# Mutating a minibinder against S100-A10

The target is Protein S100-A10: MPSQMEHAMETLMFTFHKYAGDKNHLSKEDLRVLMEKEFPGFLENQRDPMALDKIMKDLDQCRDGKVGFQGFFSLVAGLTIACNDYFVLHMKQKGRK

The starting design is an 80-residue minibinder: DSKKDEIYNLADELVENPPSLLTLIIAMFVLEFIDYFEEYLSEETEEKIIKVLEDLKKDPSKAFEAFKKIIEIIAEAINN

A model of the two together, with the target as the first chain:
Amino acid sequence: MPSQMEHAMETLMFTFHKYAGDKNHLSKEDLRVLMEKEFPGFLENQRDPMALDKIMKDLDQCRDGKVGFQGFFSLVAGLTIACNDYFVLHMKQKGRK
Amino acid sequence: DSKKDEIYNLADELVENPPSLLTLIIAMFVLEFIDYFEEYLSEETEEKIIKVLEDLKKDPSKAFEAFKKIIEIIAEAINN
């Protein structure tokens, strides 16, 4: 049986290919659809109407309008890191009391 | 205890069939908290987590709100 971590990694890989298709990369439109379906409410809760453009710019390292699996994984990692940083920040603020 | 087991069951279901990646991230984060921060886990905290996961299962479009609630619940638990 796959471990919980192996299952999560498989889900990430499947999800990328679900939106990237056979071309094996995400366009900006693909990324927008992915964000809306996979991270519902995230873009809407950014107070920056250019949020998707900034995300696309950060992930599009080759500047060719294409986000590969590495860029997609960086997005997921970045969200996980932000969650952890928010958690740690709240612990530090409460613990200093 | 039975509330801890209920959280495992709910979170495992969400990991196995996540309606979104954010839901998967939330479920995995909850599982990590239960596994490694057991000393902060009261029955009140457990009930709050259960409600968030149940609400998320019913309406996955609210995953961002569920994420924020989970972080608040964990932060409160650690400071109590």
């Amino acid at each position: 049986m796959p471990s919980q971590m192996e299952h999560a990694m498989e889900t990430l890989m499947f999800t990328f290919h679900k939106y990237a298709g056979d071309k094996n990369h995400l366009s900006k439109e693909d990324l927008r659809v992915l964000m809306e379906k996979e991270f519902p409410g995230f873009l809407e809760n950014q107070r920056d109407p250019m949020a998707l453009d900034k995300i696309m710019k950060d992930l599009d390292q080759c500047r060719d309008g294409k986000v590969g699996f590495q860029g997609f994984f960086s997005l997921v990692a970045g969200l996980t890191i932000a969650c952890n940083d928010y958690f740690v920040l709240h612990m530090k603020q409460k613990g200093r009391k | 205890d039975s509330k801890k087991d209920e959280i495992y069951n709910l979170a495992d279901e969400l990991v196995e069939n996540p309606p979104s990646l954010l839901t998967l991230i939330i479920a995995m984060f909850v599982l990590e908290f239960i596994d490694y921060f057991e000393e902060y886990l009261s029955e009140e905290t457990e009930e709050k987590i259960i409600k968030v996961l149940e609400d998320l299962k019913k309406d996955p479009s609210k995953a961002f709100e569920a994420f924020k609630k989970i972080i608040e619940i964990i932060a409160e638990a650690i400071n109590n």

The site spans the target's first helix (Q4 to T15), the stretch around E38 and F39, and a long helical run from F72 to G95. The binder faces it mainly with helices 2 and 4 and the end of helix 1.

All structures and binding changes here are computed by a model, not measured. Each mutant is made from the best design so far, called the reference, and compared with it.

## F33Y

With F33Y, predicted binding improves over the starting design. On binder helix 2, F33 has no steady target contact, whereas Y33 hydrogen-bonds to the target's N84 and rests against its F87. The added hydroxyl plausibly gives the ring a polar anchor. This mutant becomes the reference.

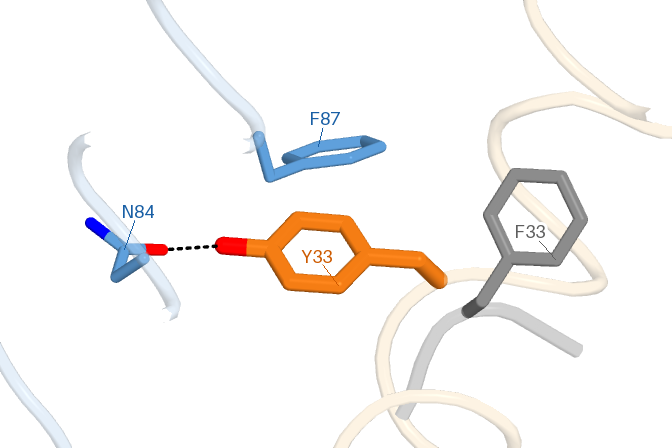
F33Y beside target N84 and F87, with the old side chain in gray, the new one in orange and target residues in blue. Dashes in these pictures mark polar contacts in a single prediction; the text goes by what most predictions agree on, which may be fewer bonds.

## F29G

The sequence containing F29G is predicted to bind more loosely, so F29 stays. Glycine gives up the ring's contact with target F87. It also tends to destabilize helices, so both packing and helix 2 itself may suffer.

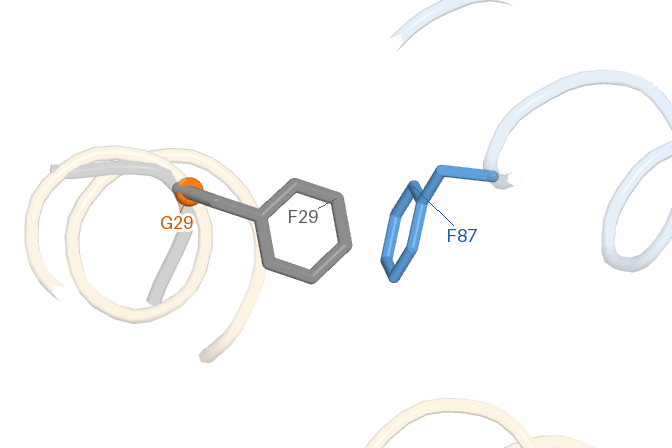
F29G near target F87.

## L21N and N79Y

The L21N/N79Y mutant is expected to bind far worse and is dropped. In the reference, L21 nestles among target L12, T15, E38, F39 and F72, while N79 only grazes target K94. The model cannot place the mutant reliably, so its contacts are unknown. A polar asparagine in that largely hydrophobic pocket is the likelier culprit, though the mutations are not separated.

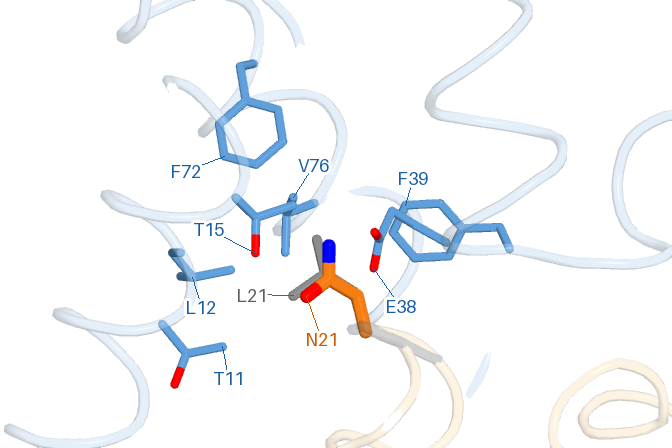
L21N, overlaid on the reference pose, among target L12, T15, E38, F39 and F72.

## S20N and L22M

With S20N and L22M, computed binding improves, and both are carried forward. Loop residue N20 lies against target E38, as serine did. M22, early in helix 2, keeps leucine's backbone hydrogen bond to target E38 and its contact with F39. These unchanged contacts do not explain the gain.

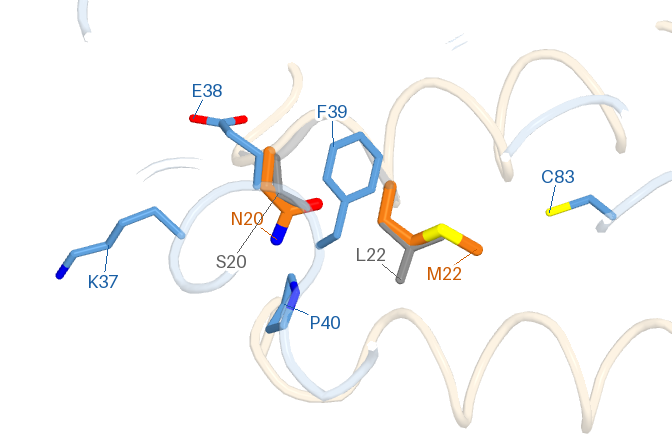
S20N and L22M near target E38, F39 and C83.

## V15I and I71T

The sequence containing V15I and I71T is predicted to bind more tightly and becomes the reference. On helix 1, I15 keeps a backbone hydrogen bond to target H7 but lacks valine's contact with Q4. On helix 4, the smaller T71 touches target Y86, F87 and H90, just as isoleucine did.

Elsewhere, binder M22 gains target C83, binder F29 shifts from target F87 to T80 and C83, and binder Y33 loses its hydrogen bond. The benefit may come from this resettling, but neither mutation can claim it alone.

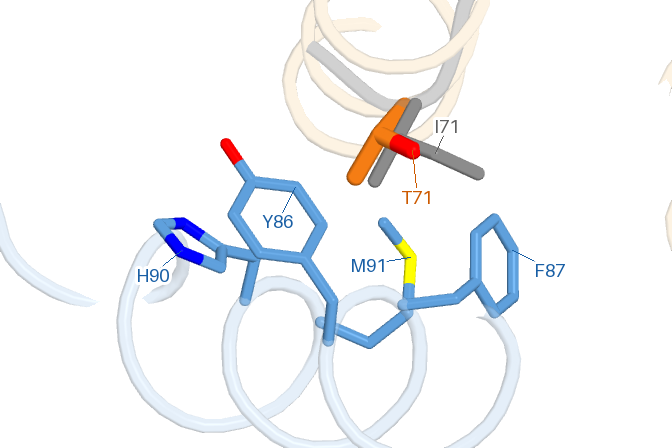
I71T beside target Y86, F87 and H90.

## M28F and I78V

The M28F/I78V mutant probably binds better, according to the model, and both mutations stay. On helix 2, methionine touches target A8, while F28 covers both Q4 and A8. On helix 4, V78 sits against target M91, which isoleucine only brushed. A broader ring and a shorter branched side chain may each fit more snugly.

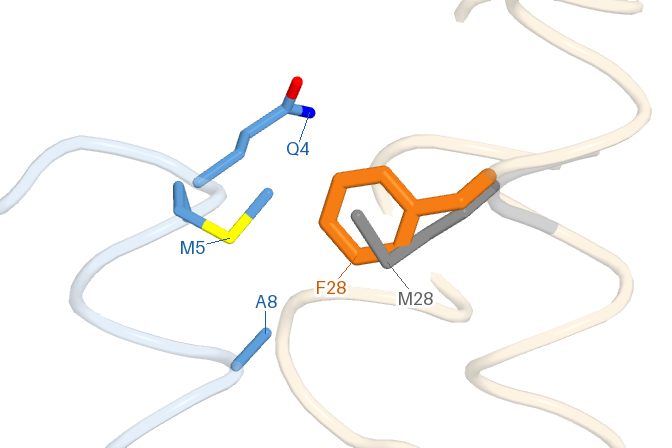
M28F beside target Q4 and A8.

## F29L, L31K, Y36E and E72D

With F29L, L31K, Y36E and E72D, predicted binding improves, and all four join the reference. K31 turns leucine's faint contact with target Q4 into a hydrogen bond. L29 only skims target T80 and C83, where phenylalanine pressed against both and N84. Position 36 has no steady contact before or after, and D72 adds a light touch on target H90.

Binder I25 also gains target T80, and binder Y33 recovers its hydrogen bond to target N84. The smaller residue at 29 may make room for these neighbors, but the credit cannot be divided.

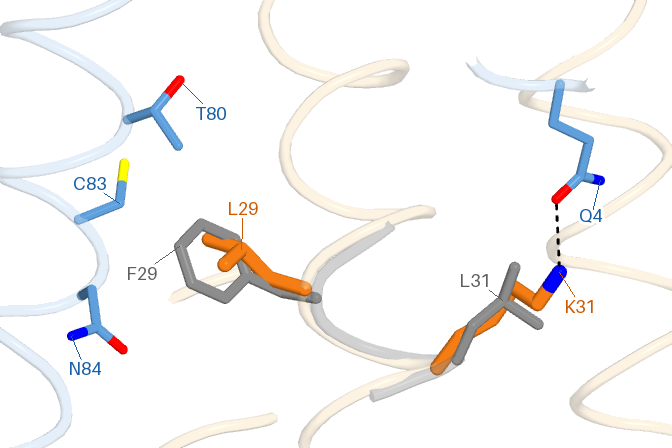
F29L and L31K near target Q4, T80, C83 and N84.

## L21R and D72I

The sequence containing L21R and D72I is predicted to bind far more loosely and is discarded. No reliable complex emerges. D72 only grazed target H90, whereas L21 filled the pocket by target L12, F39 and F72, so a long, charged arginine there is the more plausible cause.

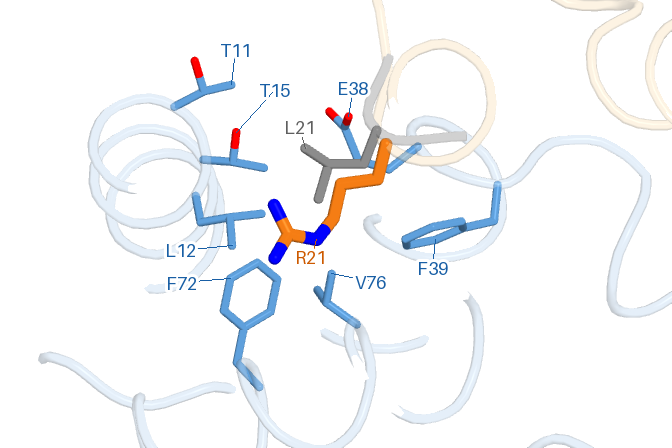
L21R, overlaid on the reference pose, among target L12, T15, E38, F39 and F72.

## S61T

The S61T mutant is expected to bind about equally, and S61 stays. Either residue in this binder loop makes only glancing contact with target P40, so the extra methyl group seems to have little to do.

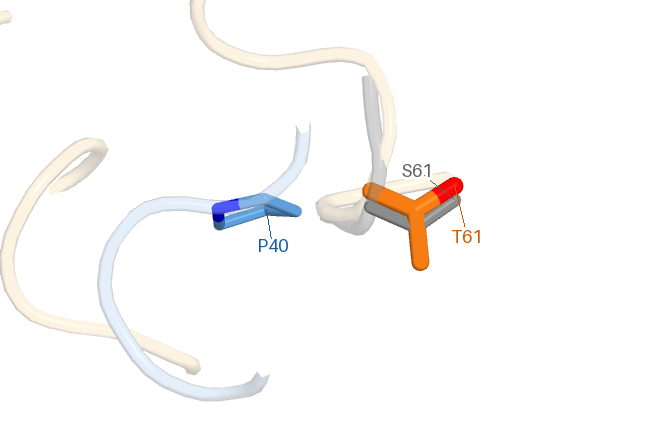
S61T near target P40.

## L21Y and T71Y

With L21Y and T71Y, computed binding deteriorates sharply, and neither is kept. Y21 touches target F39 and V76 but loses L12, T15, F72 and one of leucine's backbone hydrogen bonds to E38. Y71 keeps threonine's partners and adds target M91, yet binder F37 and I74 lose target F87, and binder K68 loses target Y86. Tyrosine may be too bulky at either position.

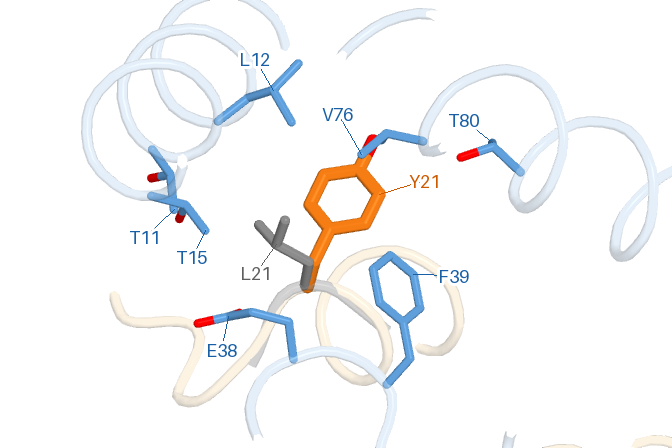
L21Y near target L12, T15, E38, F39 and V76.

## F64W and A75G

The sequence containing F64W and A75G is predicted to bind about as tightly as the reference, which stands. On helix 4, W64 retains phenylalanine's contact with target N45 and adds Y86. G75 trades alanine's packing against target K94 for faint contacts with M91 and K94. A gain and a loss may cancel, or both may be negligible.

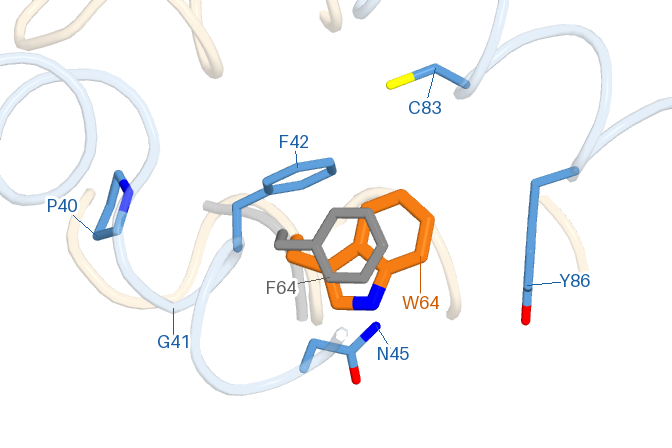
F64W near target F42, N45 and Y86.

## I25Q and N79S

The I25Q/N79S mutant probably binds worse, the model suggests, and is set aside. On helix 2, Q25 touches target T80 as isoleucine did, and adds hydrogen bonds to T80 and the backbone of V76. S79 keeps asparagine's contact with target K94. The contacts alone do not explain the decline, though the new bonds may not repay the cost of stripping water from glutamine.

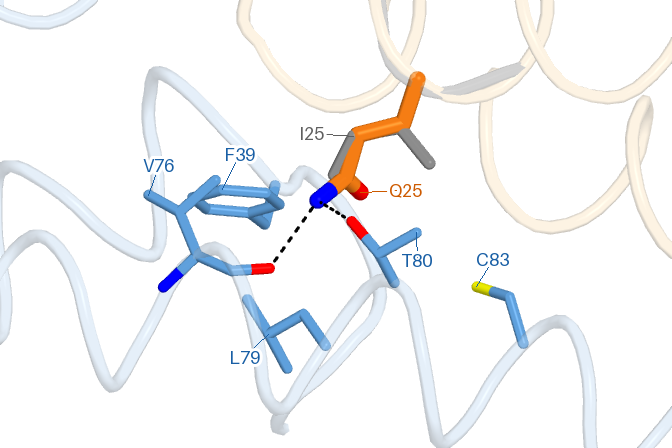
I25Q beside target V76 and T80.

## L29V and V78I

With L29V and V78I, predicted binding deteriorates, so the reference is unchanged. V29 loses leucine's light contacts with target T80 and C83. I78 only brushes target M91 and R96, where valine sat firmly on M91, and binder F37 loses M91 too. This agrees with the earlier results for glycine at 29 and valine at 78, but either mutation could be responsible.

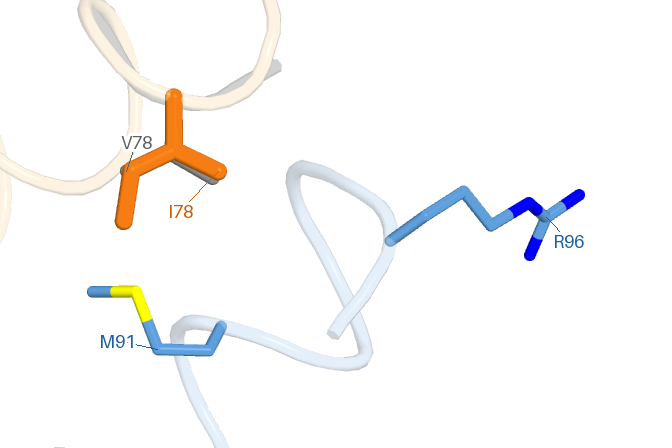
V78I near target M91 and R96.

## I15Q and A75P

The sequence containing I15Q and A75P is predicted to bind much more loosely and is dropped. In the current reference, I15 touches target Q4, but Q15 has no steady partner. P75 contacts target H90 in place of alanine's K94. Binder D12 and F28 also lose target Q4, and binder L21 loses target L12. Proline may distort helix 4, glutamine may unsettle the end of helix 1, or both.

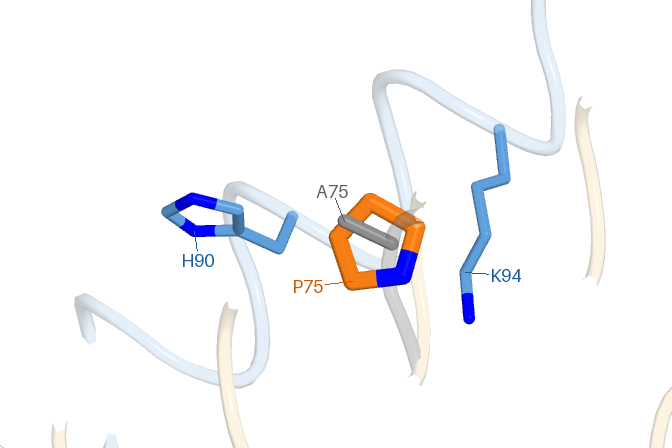
A75P near target H90 and K94, with the reference binder overlaid on the mutant's pose.

## F37Y

The F37Y mutant is expected to bind about equally, so F37 remains. Both rings lie against target F87 and M91 from helix 2. Unlike at position 33, the added hydroxyl finds no hydrogen-bond partner on the target.

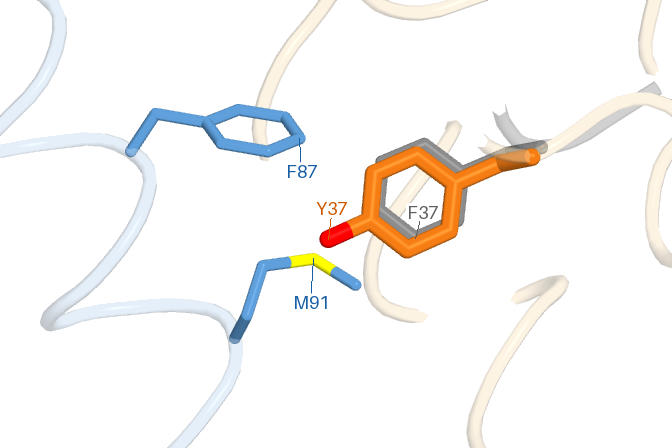
F37Y beside target F87 and M91.

## F28N and D72S

With F28N and D72S, computed binding deteriorates, and neither is kept. N28 loses the ring's contacts with target Q4 and A8, and S72 loses aspartate's faint touch on target H90. The missing ring is the larger loss of contact and probably matters more.

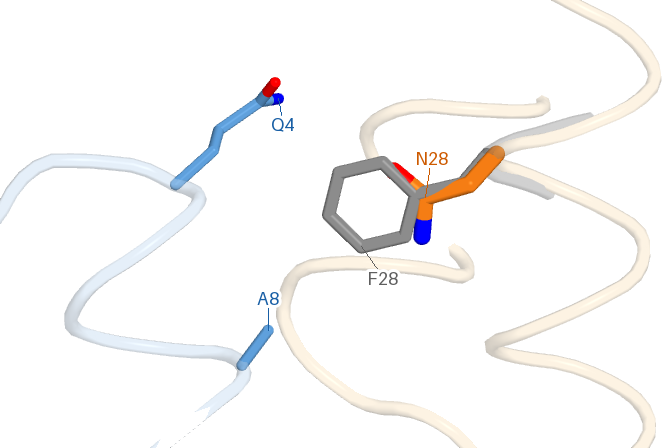
F28N near target Q4 and A8.

## F64M and N79H

The sequence containing F64M and N79H is predicted to bind with about the same strength, leaving the reference in place. M64 touches target F42 instead of N45, while H79 keeps target K94 and adds G95. Both positions seem to accommodate different side chains.

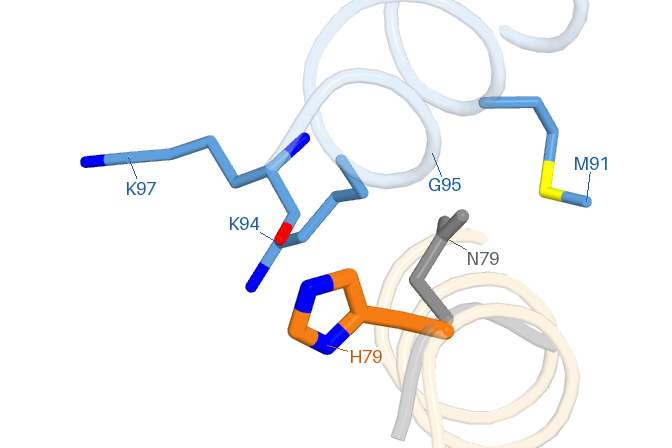
N79H near target K94 and G95.

## The final design

The best design carries V15I, S20N, L22M, M28F, F29L, L31K, F33Y, Y36E, I71T, E72D and I78V. Its modelled interface is confident, and it is predicted to bind far better than the start.

Its sequence is: DSKKDEIYNLADELIENPPNLMTLIIAFLVKEYIDEFEEYLSEETEEKIIKVLEDLKKDPSKAFEAFKKITDIIAEAVNN

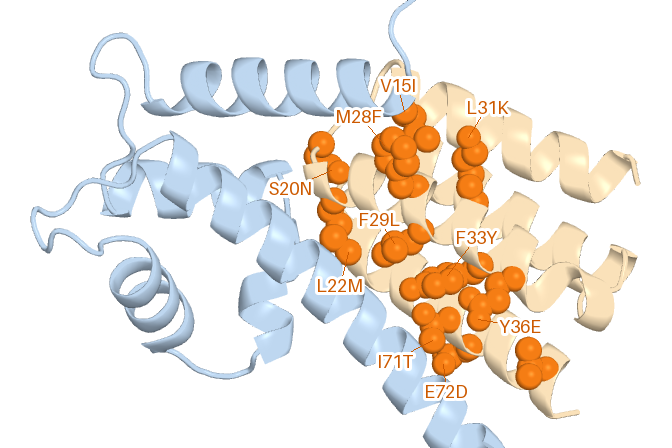
The final complex, with the target in pale blue, the binder in pale orange and side chains that differ from the start as orange spheres.

## What S100-A10 wants from a binder

The predictions favor leucine at binder position 21, seated among target L12, T15, F39 and F72, with the backbone of binder residues 21 and 22 hydrogen-bonded to target E38. Every mutant replacing L21, whether with a polar, charged or aromatic residue, fares far worse, though each carries a second mutation.

Around target Q4 and A8, the favored binder offers a ring at 28, a hydrophobic residue at 15, and hydrogen bonds from D12 and K31. Along the target's long final helix, it offers I25 and L29 near T80, an aromatic residue at 37, and compact T71 and V78 against the stretch from Y86 to M91. Tyrosine at 33, reaching target N84, is the one improvement isolated in a single mutant. Binder positions 61, 64 and 79 look more forgiving.

The predictions argue against glycine at 29 and, less certainly, against valine there, polar residues at 15, 25 and 28, tyrosine at 71 and proline at 75. Extra hydrogen bonds alone do not guarantee better predicted binding, and the favored design keeps hydrophobic side chains against the target's hydrophobic patches.